A nanobody against a phosphate-binding protein from Alteromonadales

The target was the substrate-binding protein of a phosphate ABC transporter from Alteromonadales, or possibly one domain of it. The site spanned a helix, adjoining strands and several loops, and mixed nonpolar side chains with glutamates and lysines. The binder was a 120-residue nanobody, numbered here sequentially along its chain, as is the target. All structures and outcomes came from a predictive model rather than from measurement, and real binding may differ.

Target sequence: MKKLLILASALYLQAAFVQAEVVVIGNTSITSTLSASEVKNLFLGKRKSLPDGTKIAVIEQAKDSPVREAFHSKFTKKTQAQLSSYWTRLVFTGKGKMPEEVSNSEEIINMISTNPGLIGYIDSSEVTDGIVVLAK

Starting nanobody: QVQLQESGGGLVQPGGSLRLSCTASESTLSGHYSGWYRQISGKERELVARIRIHTGRTDYSDSVKGRFTITRDNTKNTVYLQMNSLKRGDTAVYYCNARVFRDGEFGDIWGQGTQVTVSS

The two are predicted to dock like this:
């Protein structure tokens, strides 16, 4: 009993040390980084271009993604409920369009590597050669 | 401007099969997904099947699952819908759809539609 409980506690603690570190990513053609304020404005639809004038669209992970929760906690300071209310109001009043939602990081990476105008986010452990990190 | 051309519709008996094709005038690899919708007379256009361009993952409506199969040939810019075990309730205009990314925006493009009629 005691040895089994200790092993279960150790496994739980090891899982607790695994934390998502979210990075903002873009196409390899993008040569500058983004401030936290710029990331927030892009993902809330308040800006639709990079500082150099390049038109962009942001893409979101699925609503149930832990990476999505971590991203918005860090960069927009909004819960999923707050995001839903924010976008519902913008769409209803004609002041914005909901960002494209994709299934997972593999899909995001593939779309971004072929599309200079797309910006997304992934867990830092998933960064690959076909994309660049724009913000941490 | 991307244009979609459907083919393969027609008249078929219940239990029969048809294969629809949808060819894009240029690559849709910059997009998100391609697929098929249908409009049954008197109803709203509804999703039939969809395929994600970058992962090949598919989604089907419950009414066609197990009977219809969507596939994609990137070398021909073509998406296919194999329709087996057709029922009278499958009678509809079938529209090809692609979700593309252009000029900083995602948008839907649609074909003209092809009639499928299931009747004896």
């Amino acid at each position: 009993m005691k040895k089994l409980l200790i092993l279960a506690s150790a496994l739980y603690l090891q899982a607790a040390f695994v934390q998502a570190e979210v990075v903002v990513i873009g196409n390899t053609s993008i040569t500058s980084t983004l401030s936290a304020s710029e990331v927030k404005n892009l993902f809330l639809g308040k800006r639709k271009s990079l500082p150099d004038g390049t038109k962009i669209a942001v893409i979101e992970q699925a609503k149930d993604s832990p990476v999505r929760e971590a991203f918005h906690s860090k960069f927009t300071k909004k819960t999923q409920a707050q995001l839903s209310s924010y976008w519902t109001r913008l769409v209803f009043t004609g002041k914005g369009k909901m960002p494209e939602e994709v299934s997972n990081s593999e899909e995001i990476i593939n779309m971004i590597s072929t599309n200079p105008g797309l910006i997304g986010y992934i867990d830092s452990s998933e960064v690959t050669d076909g994309i660049v990190v724009l913000a941490k | 401007q991307v244009q979609l051309q459907e083919s393969g519709g027609g008249l078929v008996q219940p239990g029969g099969s048809l294969r629809l094709s949808c060819t894009a005038s240029e690559s849709t690899l910059s997009g998100h997904y391609s697929g098929w919708y249908r409009q049954i007379s008197g109803k709203e256009r509804e999703l039939v099947a969809r395929i994600r361009i970058h992962t090949g993952r598919t989604d089907y409506s419950d009414s066609v699952k197990g009977r219809f199969t969507i596939t994609r040939d990137n070398t021909k810019n073509t998406v296919y819908l194999q329709m087996n075990s057709l029922k009278r309730g499958d009678t509809a205009v079938y529209y090809c759809n692609a979700r593309v990314f252009r000029d900083g925006e995602f948008g839907d493009i649609w074909g003209q539609g092809t009639q499928v009629t299931v009747s004896s």

Each mutant was made from, and compared with, the best design so far, called the baseline.

The first mutant changed Arg99 to Glu in the nanobody's CDR3, where the arginine lay against target Glu100 and formed a salt bridge with it. Predicted binding with this substitution worsened greatly, and the baseline stood. The model could not place the mutant reliably, probably because an attraction had become a repulsion between carboxylates.

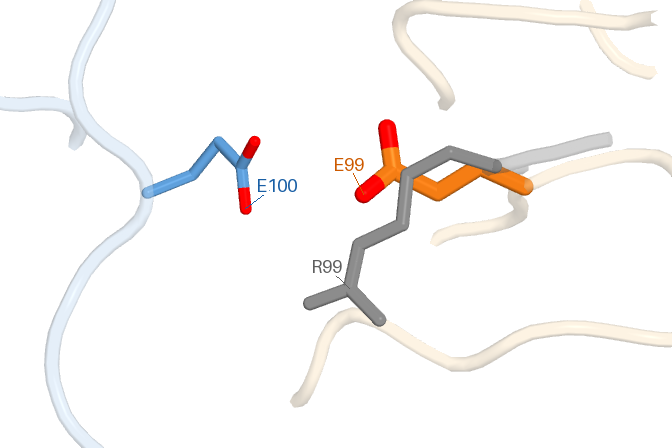
Arg99 to Glu near target Glu100, with the old side chain in gray, the new one in orange and the target's residues in blue. In every panel, a dashed line is a polar contact in that particular model; only those that persist from model to model count as bonds in the text.

Further along CDR3, Glu105 formed a salt bridge with target Lys97. With Glu105 to Thr, the nanobody was predicted to grip the target less well, and the substitution was dropped. Threonine only grazed the lysine, presumably lacking both the reach and the charge to hold it.

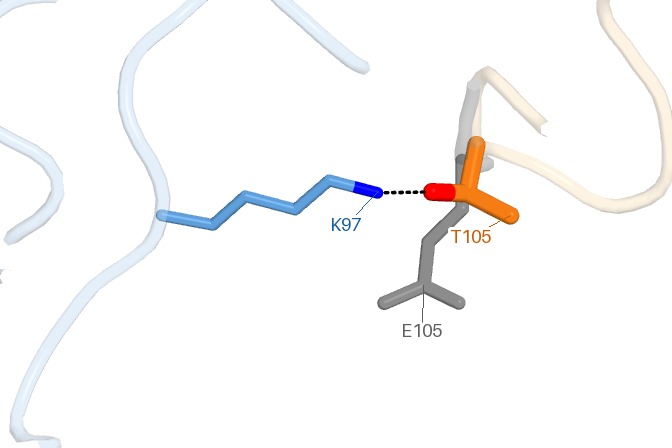
Glu105 to Thr, shown with target Lys97.

In CDR2, Arg52 made a hydrogen bond to target Ser103 and a salt bridge with target Glu107. The nanobody was altered by Arg52 to Ala. Its predicted grip tightened, and this mutant became the baseline. Alanine scarcely reached Glu107, and nanobody His32 lost its hydrogen bond to that residue, but the nanobody's Arg57 took over the salt bridge and its Thr55 added a hydrogen bond there. Nanobody His54 also settled against target Thr114. Removing the long side chain may have let its neighbors fit the helix more closely.

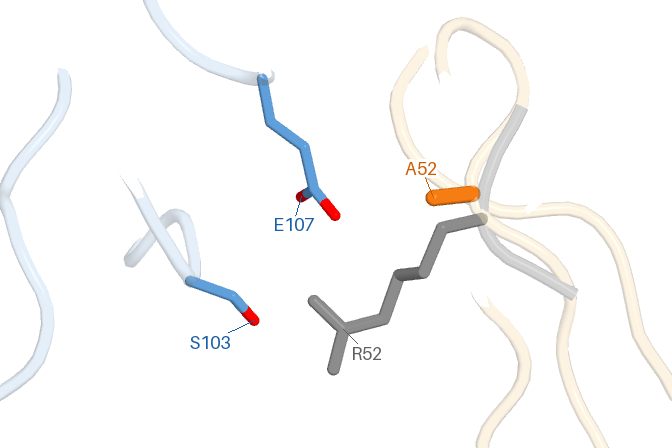
Arg52 to Ala, shown with target Ser103 and Glu107.

The next mutant changed Phe106 to Leu in CDR3, where the ring rested on target Ala57, Ile59, Glu100, Met111 and Leu118. The substitution made predicted binding much weaker and was not kept. Leucine retained only Glu100 and Met111, and nanobody Arg99 no longer lay closely against Glu100. The smaller side chain apparently could not span this largely nonpolar patch.

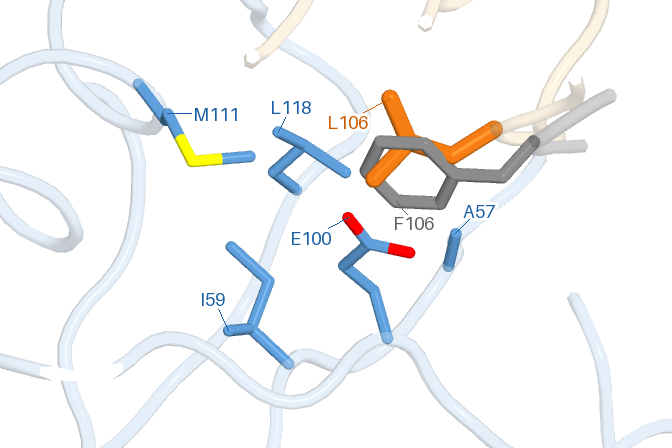
Phe106 to Leu, shown with target Ala57, Ile59, Glu100, Met111 and Leu118.

Phe101, also in CDR3, covered target Ala57, Asn115, Gly117 and Leu118. Binding with Phe101 to Ser was predicted to worsen greatly, leaving the baseline unchanged. The nanobody adopted a different pose, in which the serine hydrogen-bonded to target Glu38, outside the original site. A small polar group probably offered too little surface to hold the loop in place.

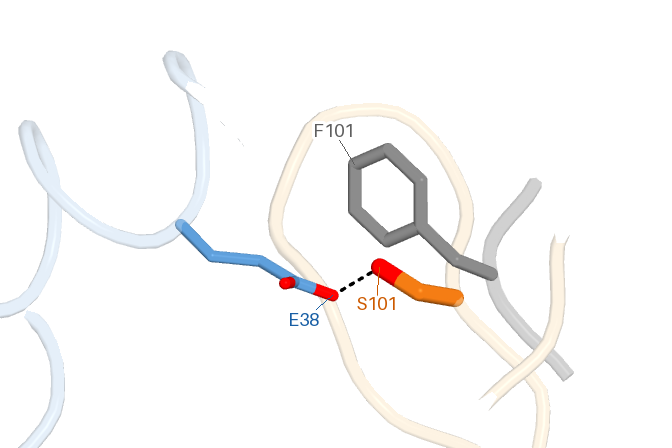
Phe101 to Ser, shown with target Glu38 and with the old binder laid onto the new pose.

The same ring was then replaced by changing Phe101 to Leu. With this substitution, the nanobody was expected to grip the target about as well as before, and the baseline was retained. Leucine kept close contact only with target Leu118. Nanobody His32 regained its hydrogen bond to target Glu107, while the nanobody's Ser30, His54 and Thr55 lost interactions with target Asn115, Thr114 and Glu107, respectively. The contacts do not fully explain the tolerance, though a sizable nonpolar group on Leu118 may have been enough.

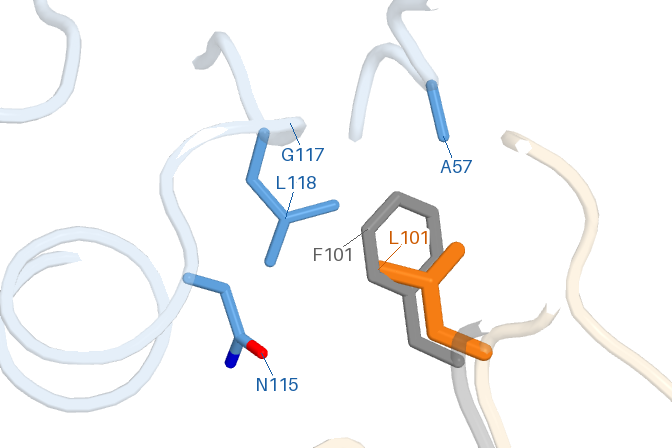
Phe101 to Leu, shown with target Ala57, Asn115, Gly117 and Leu118.

A double mutant combined His32 to Lys in CDR1 with Arg99 to His. His32 had hydrogen-bonded to target Glu100 and lain against it, Val102 and Met111, while Arg99 had supplied the salt bridge to Glu100. The predicted grip was greatly loosened, and neither substitution was kept. Lys32 formed a salt bridge with Glu100 and a hydrogen bond to the backbone of target Glu101, staying on Met111 but leaving Val102. His99 held Glu100 by a hydrogen bond, and nanobody Thr55 lost its bond to target Glu107. Moving the positive charge evidently did not reproduce the original arrangement, although this mutant could not apportion the loss.

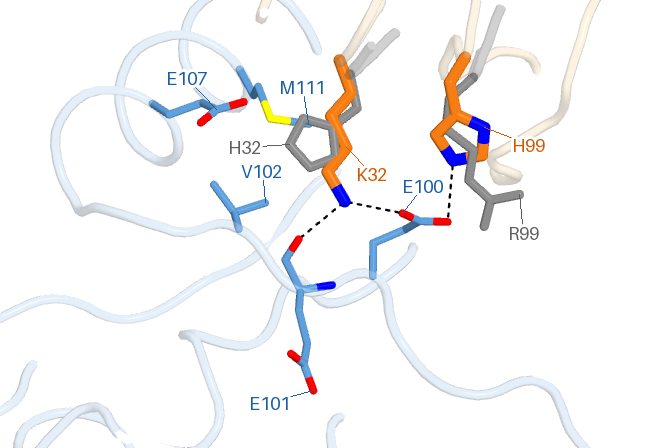
His32 to Lys and Arg99 to His, shown with target Glu100, Glu101, Val102, Glu107 and Met111.

Another mutant paired Leu29 to Ser in CDR1 with Gly104 to Phe in CDR3. Leu29 had no consistent contact with the target, and Gly104 only skimmed target Lys55, Ile56 and Ala57. Together the substitutions made predicted binding stronger, and both entered the baseline. Phe104 lay against target Lys55, Ile56 and Gly117, Ser29 brushed target Thr114, and nanobody Tyr33 gained a hydrogen bond to target Ser103. Covering more surface with a ring was a plausible source of the gain, but neither substitution was tested alone.

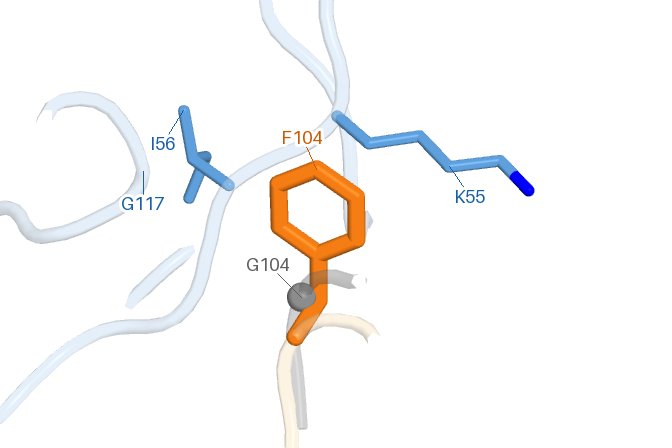
Gly104 to Phe, shown with target Lys55, Ile56 and Gly117.

In this baseline, nanobody Phe101 rested on target Ala57, Asn115 and Leu118. Predicted binding with Phe101 to Val worsened, and phenylalanine stayed. Valine made only glancing contact with Asn115 and Leu118, and the bond from nanobody Tyr33 to target Ser103 disappeared. Since leucine had been tolerated, the likely problem was valine's shorter reach rather than the absence of a ring.

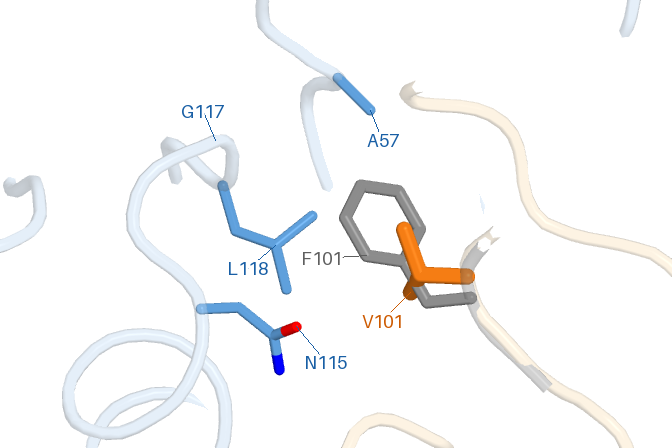
Phe101 to Val, shown with target Ala57, Asn115, Gly117 and Leu118.

Phe104 to Gly was next combined with Phe106 to Val. The former ring had covered target Lys55, Ile56 and Gly117, and the latter Ile59, Glu100, Met111 and Leu118. With both substitutions, the nanobody was predicted to grip far less well, and the pair was discarded. Gly104 again only skimmed the surface, and Val106 made a backbone hydrogen bond to target Lys97, which lost its salt bridge with nanobody Glu105. Nanobody Phe101 left target Ala57 for Glu100 and Met111, and the Tyr33 bond was lost. CDR3 seemed to have rearranged to fill the vacated patch.

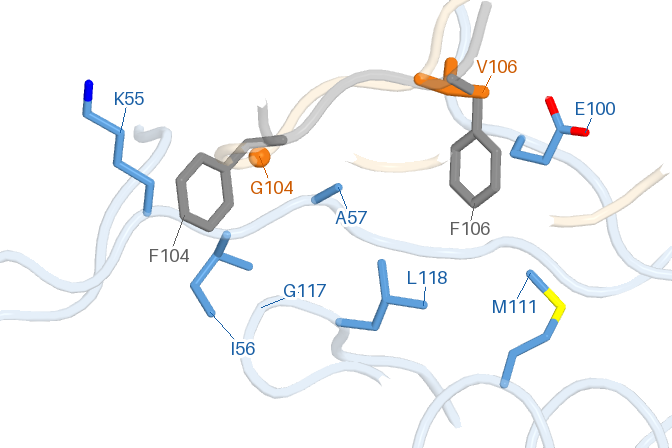
Phe104 to Gly and Phe106 to Val, shown with target Lys55, Ile56, Ala57, Glu100, Met111, Gly117 and Leu118.

The nanobody was then altered by Phe106 to Val alone, removing the ring from that same patch around target Met111 and Leu118. Its predicted grip was greatly loosened, and the baseline stood. No dependable pose emerged even with Phe104 present. As with leucine, a smaller aliphatic side chain appeared unable to replace this ring.

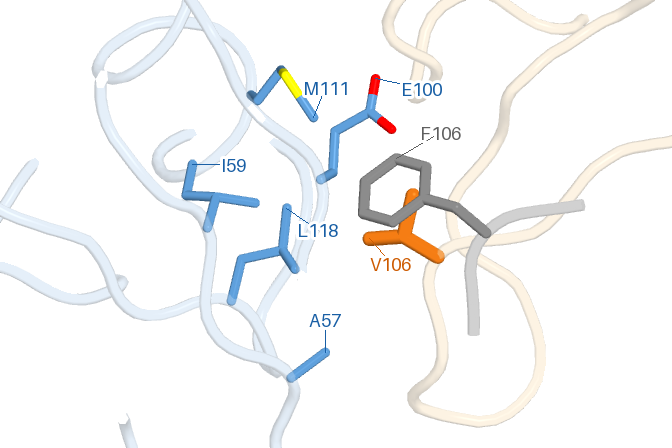
Phe106 to Val, shown with target Ala57, Ile59, Glu100, Met111 and Leu118.

His32 to Lys was also examined alone, replacing the imidazole that bonded to target Glu100 and touched Val102 and Met111. It made predicted binding weaker and was not adopted. Lysine kept contact with those residues, formed a salt bridge with Glu100 and bonded to the backbone of target Glu101. However, nanobody Arg99 lost its close fit against Glu100, and the Tyr33 bond vanished. A second flexible cation may have competed with the arginine.

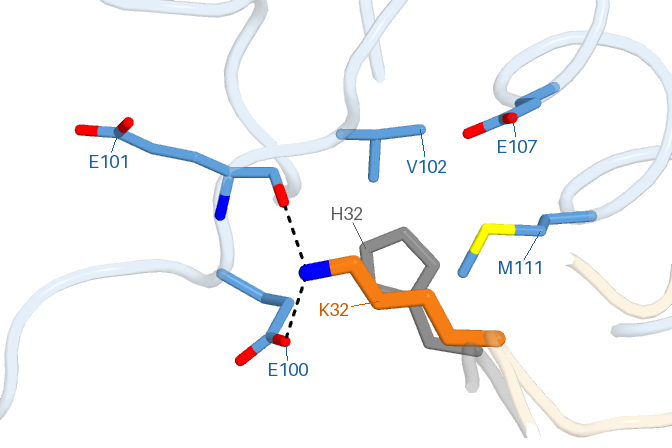
His32 to Lys, shown with target Glu100, Glu101, Val102, Glu107 and Met111.

A further mutant joined Gly31 to Thr in CDR1 with Phe104 to Tyr. Gly31 had grazed target Met111, and Phe104 had covered target Lys55, Ile56 and Gly117. Predicted binding with the pair worsened, and neither was carried forward. Tyr104 kept the same partners, while Thr31 found no lasting contact. Nanobody His32 let go of target Glu100 and Val102, as the nanobody's Tyr33 engaged target Glu107 and Met111 and its Ala52 met Glu107. This suggested that threonine had reshaped CDR1, though an effect of the tyrosine could not be excluded.

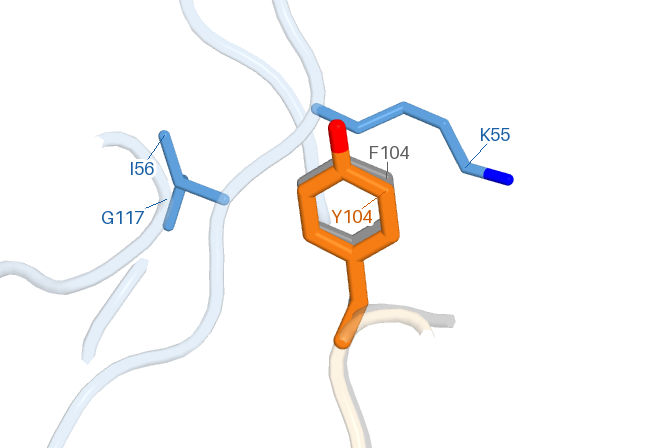
Phe104 to Tyr, shown with target Lys55, Ile56 and Gly117.

Phe101 to Thr and Phe106 to Ile together replaced the rings that flanked target Leu118, one extending to Ala57 and Asn115 and the other to Ile59, Glu100 and Met111. With these substitutions, the nanobody was expected to grip far less well, and the baseline was kept. The model found no convincing placement. The effects could not be separated, but the result agreed with earlier losses from short side chains at either position.

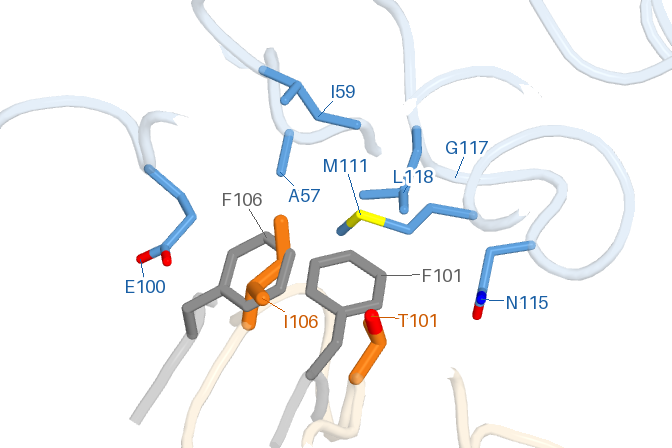
Phe101 to Thr and Phe106 to Ile, shown with target Ala57, Ile59, Glu100, Met111, Asn115, Gly117 and Leu118.

The nanobody was next altered by Ile53 to Ser in CDR2 and Phe101 to Tyr. Ile53 had no persistent target contact, whereas Phe101 lay on target Ala57, Asn115 and Leu118. The predicted grip tightened, and the mutant became the baseline. Tyr101 preserved those contacts and added a hydrogen bond to the backbone of target Pro116, although the Tyr33 bond was lost. Ser53 likewise had no steady partner. The new hydrogen bond was a likely contributor, but an indirect effect of the serine remained possible.

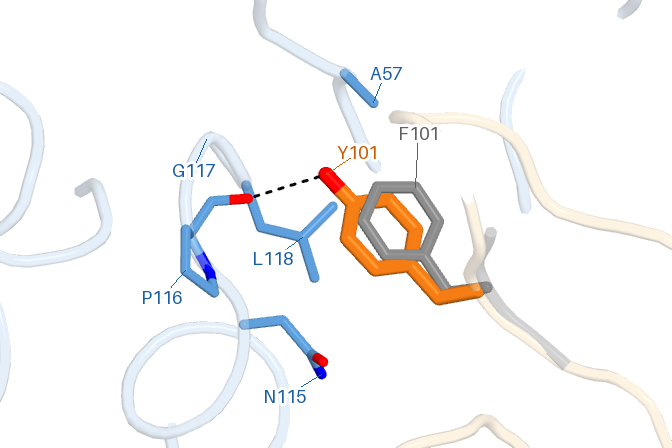
Phe101 to Tyr, shown with target Ala57, Asn115, Pro116, Gly117 and Leu118.

This mutant was the best design overall, carrying Leu29 to Ser, Arg52 to Ala, Ile53 to Ser, Phe101 to Tyr and Gly104 to Phe. It was predicted to bind far better than the starting nanobody, and its interface was modeled with confidence.

Final nanobody: QVQLQESGGGLVQPGGSLRLSCTASESTSSGHYSGWYRQISGKERELVARIASHTGRTDYSDSVKGRFTITRDNTKNTVYLQMNSLKRGDTAVYYCNARVYRDFEFGDIWGQGTQVTVSS

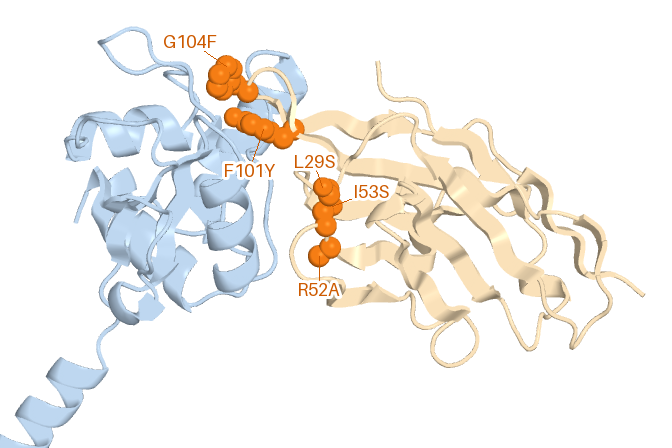
The final complex, with the target in pale blue, the nanobody in pale orange and side chains that differ from the start as orange spheres.

The predictions favored large CDR3 side chains over the target's nonpolar surface. Nanobody position 106 needed phenylalanine, among the residues tried, to cover target Ile59, Met111 and Leu118. Position 101 called for a ring or at least a leucine, with tyrosine also able to bond to the backbone of target Pro116. Phenylalanine at 104 extended the coverage to target Lys55 and Ile56, though it and Tyr101 each arrived with a second substitution.

Around these rings, the predictions favored nanobody Arg99 and His32 at target Glu100, nanobody Glu105 at target Lys97, and alanine at nanobody position 52, with the neighboring Thr55 and Arg57 engaging target Glu107. They disfavored short side chains at nanobody positions 101 and 106, an acid at 99, loss of the acid at 105, and lysine at 32, even though that lysine formed a salt bridge.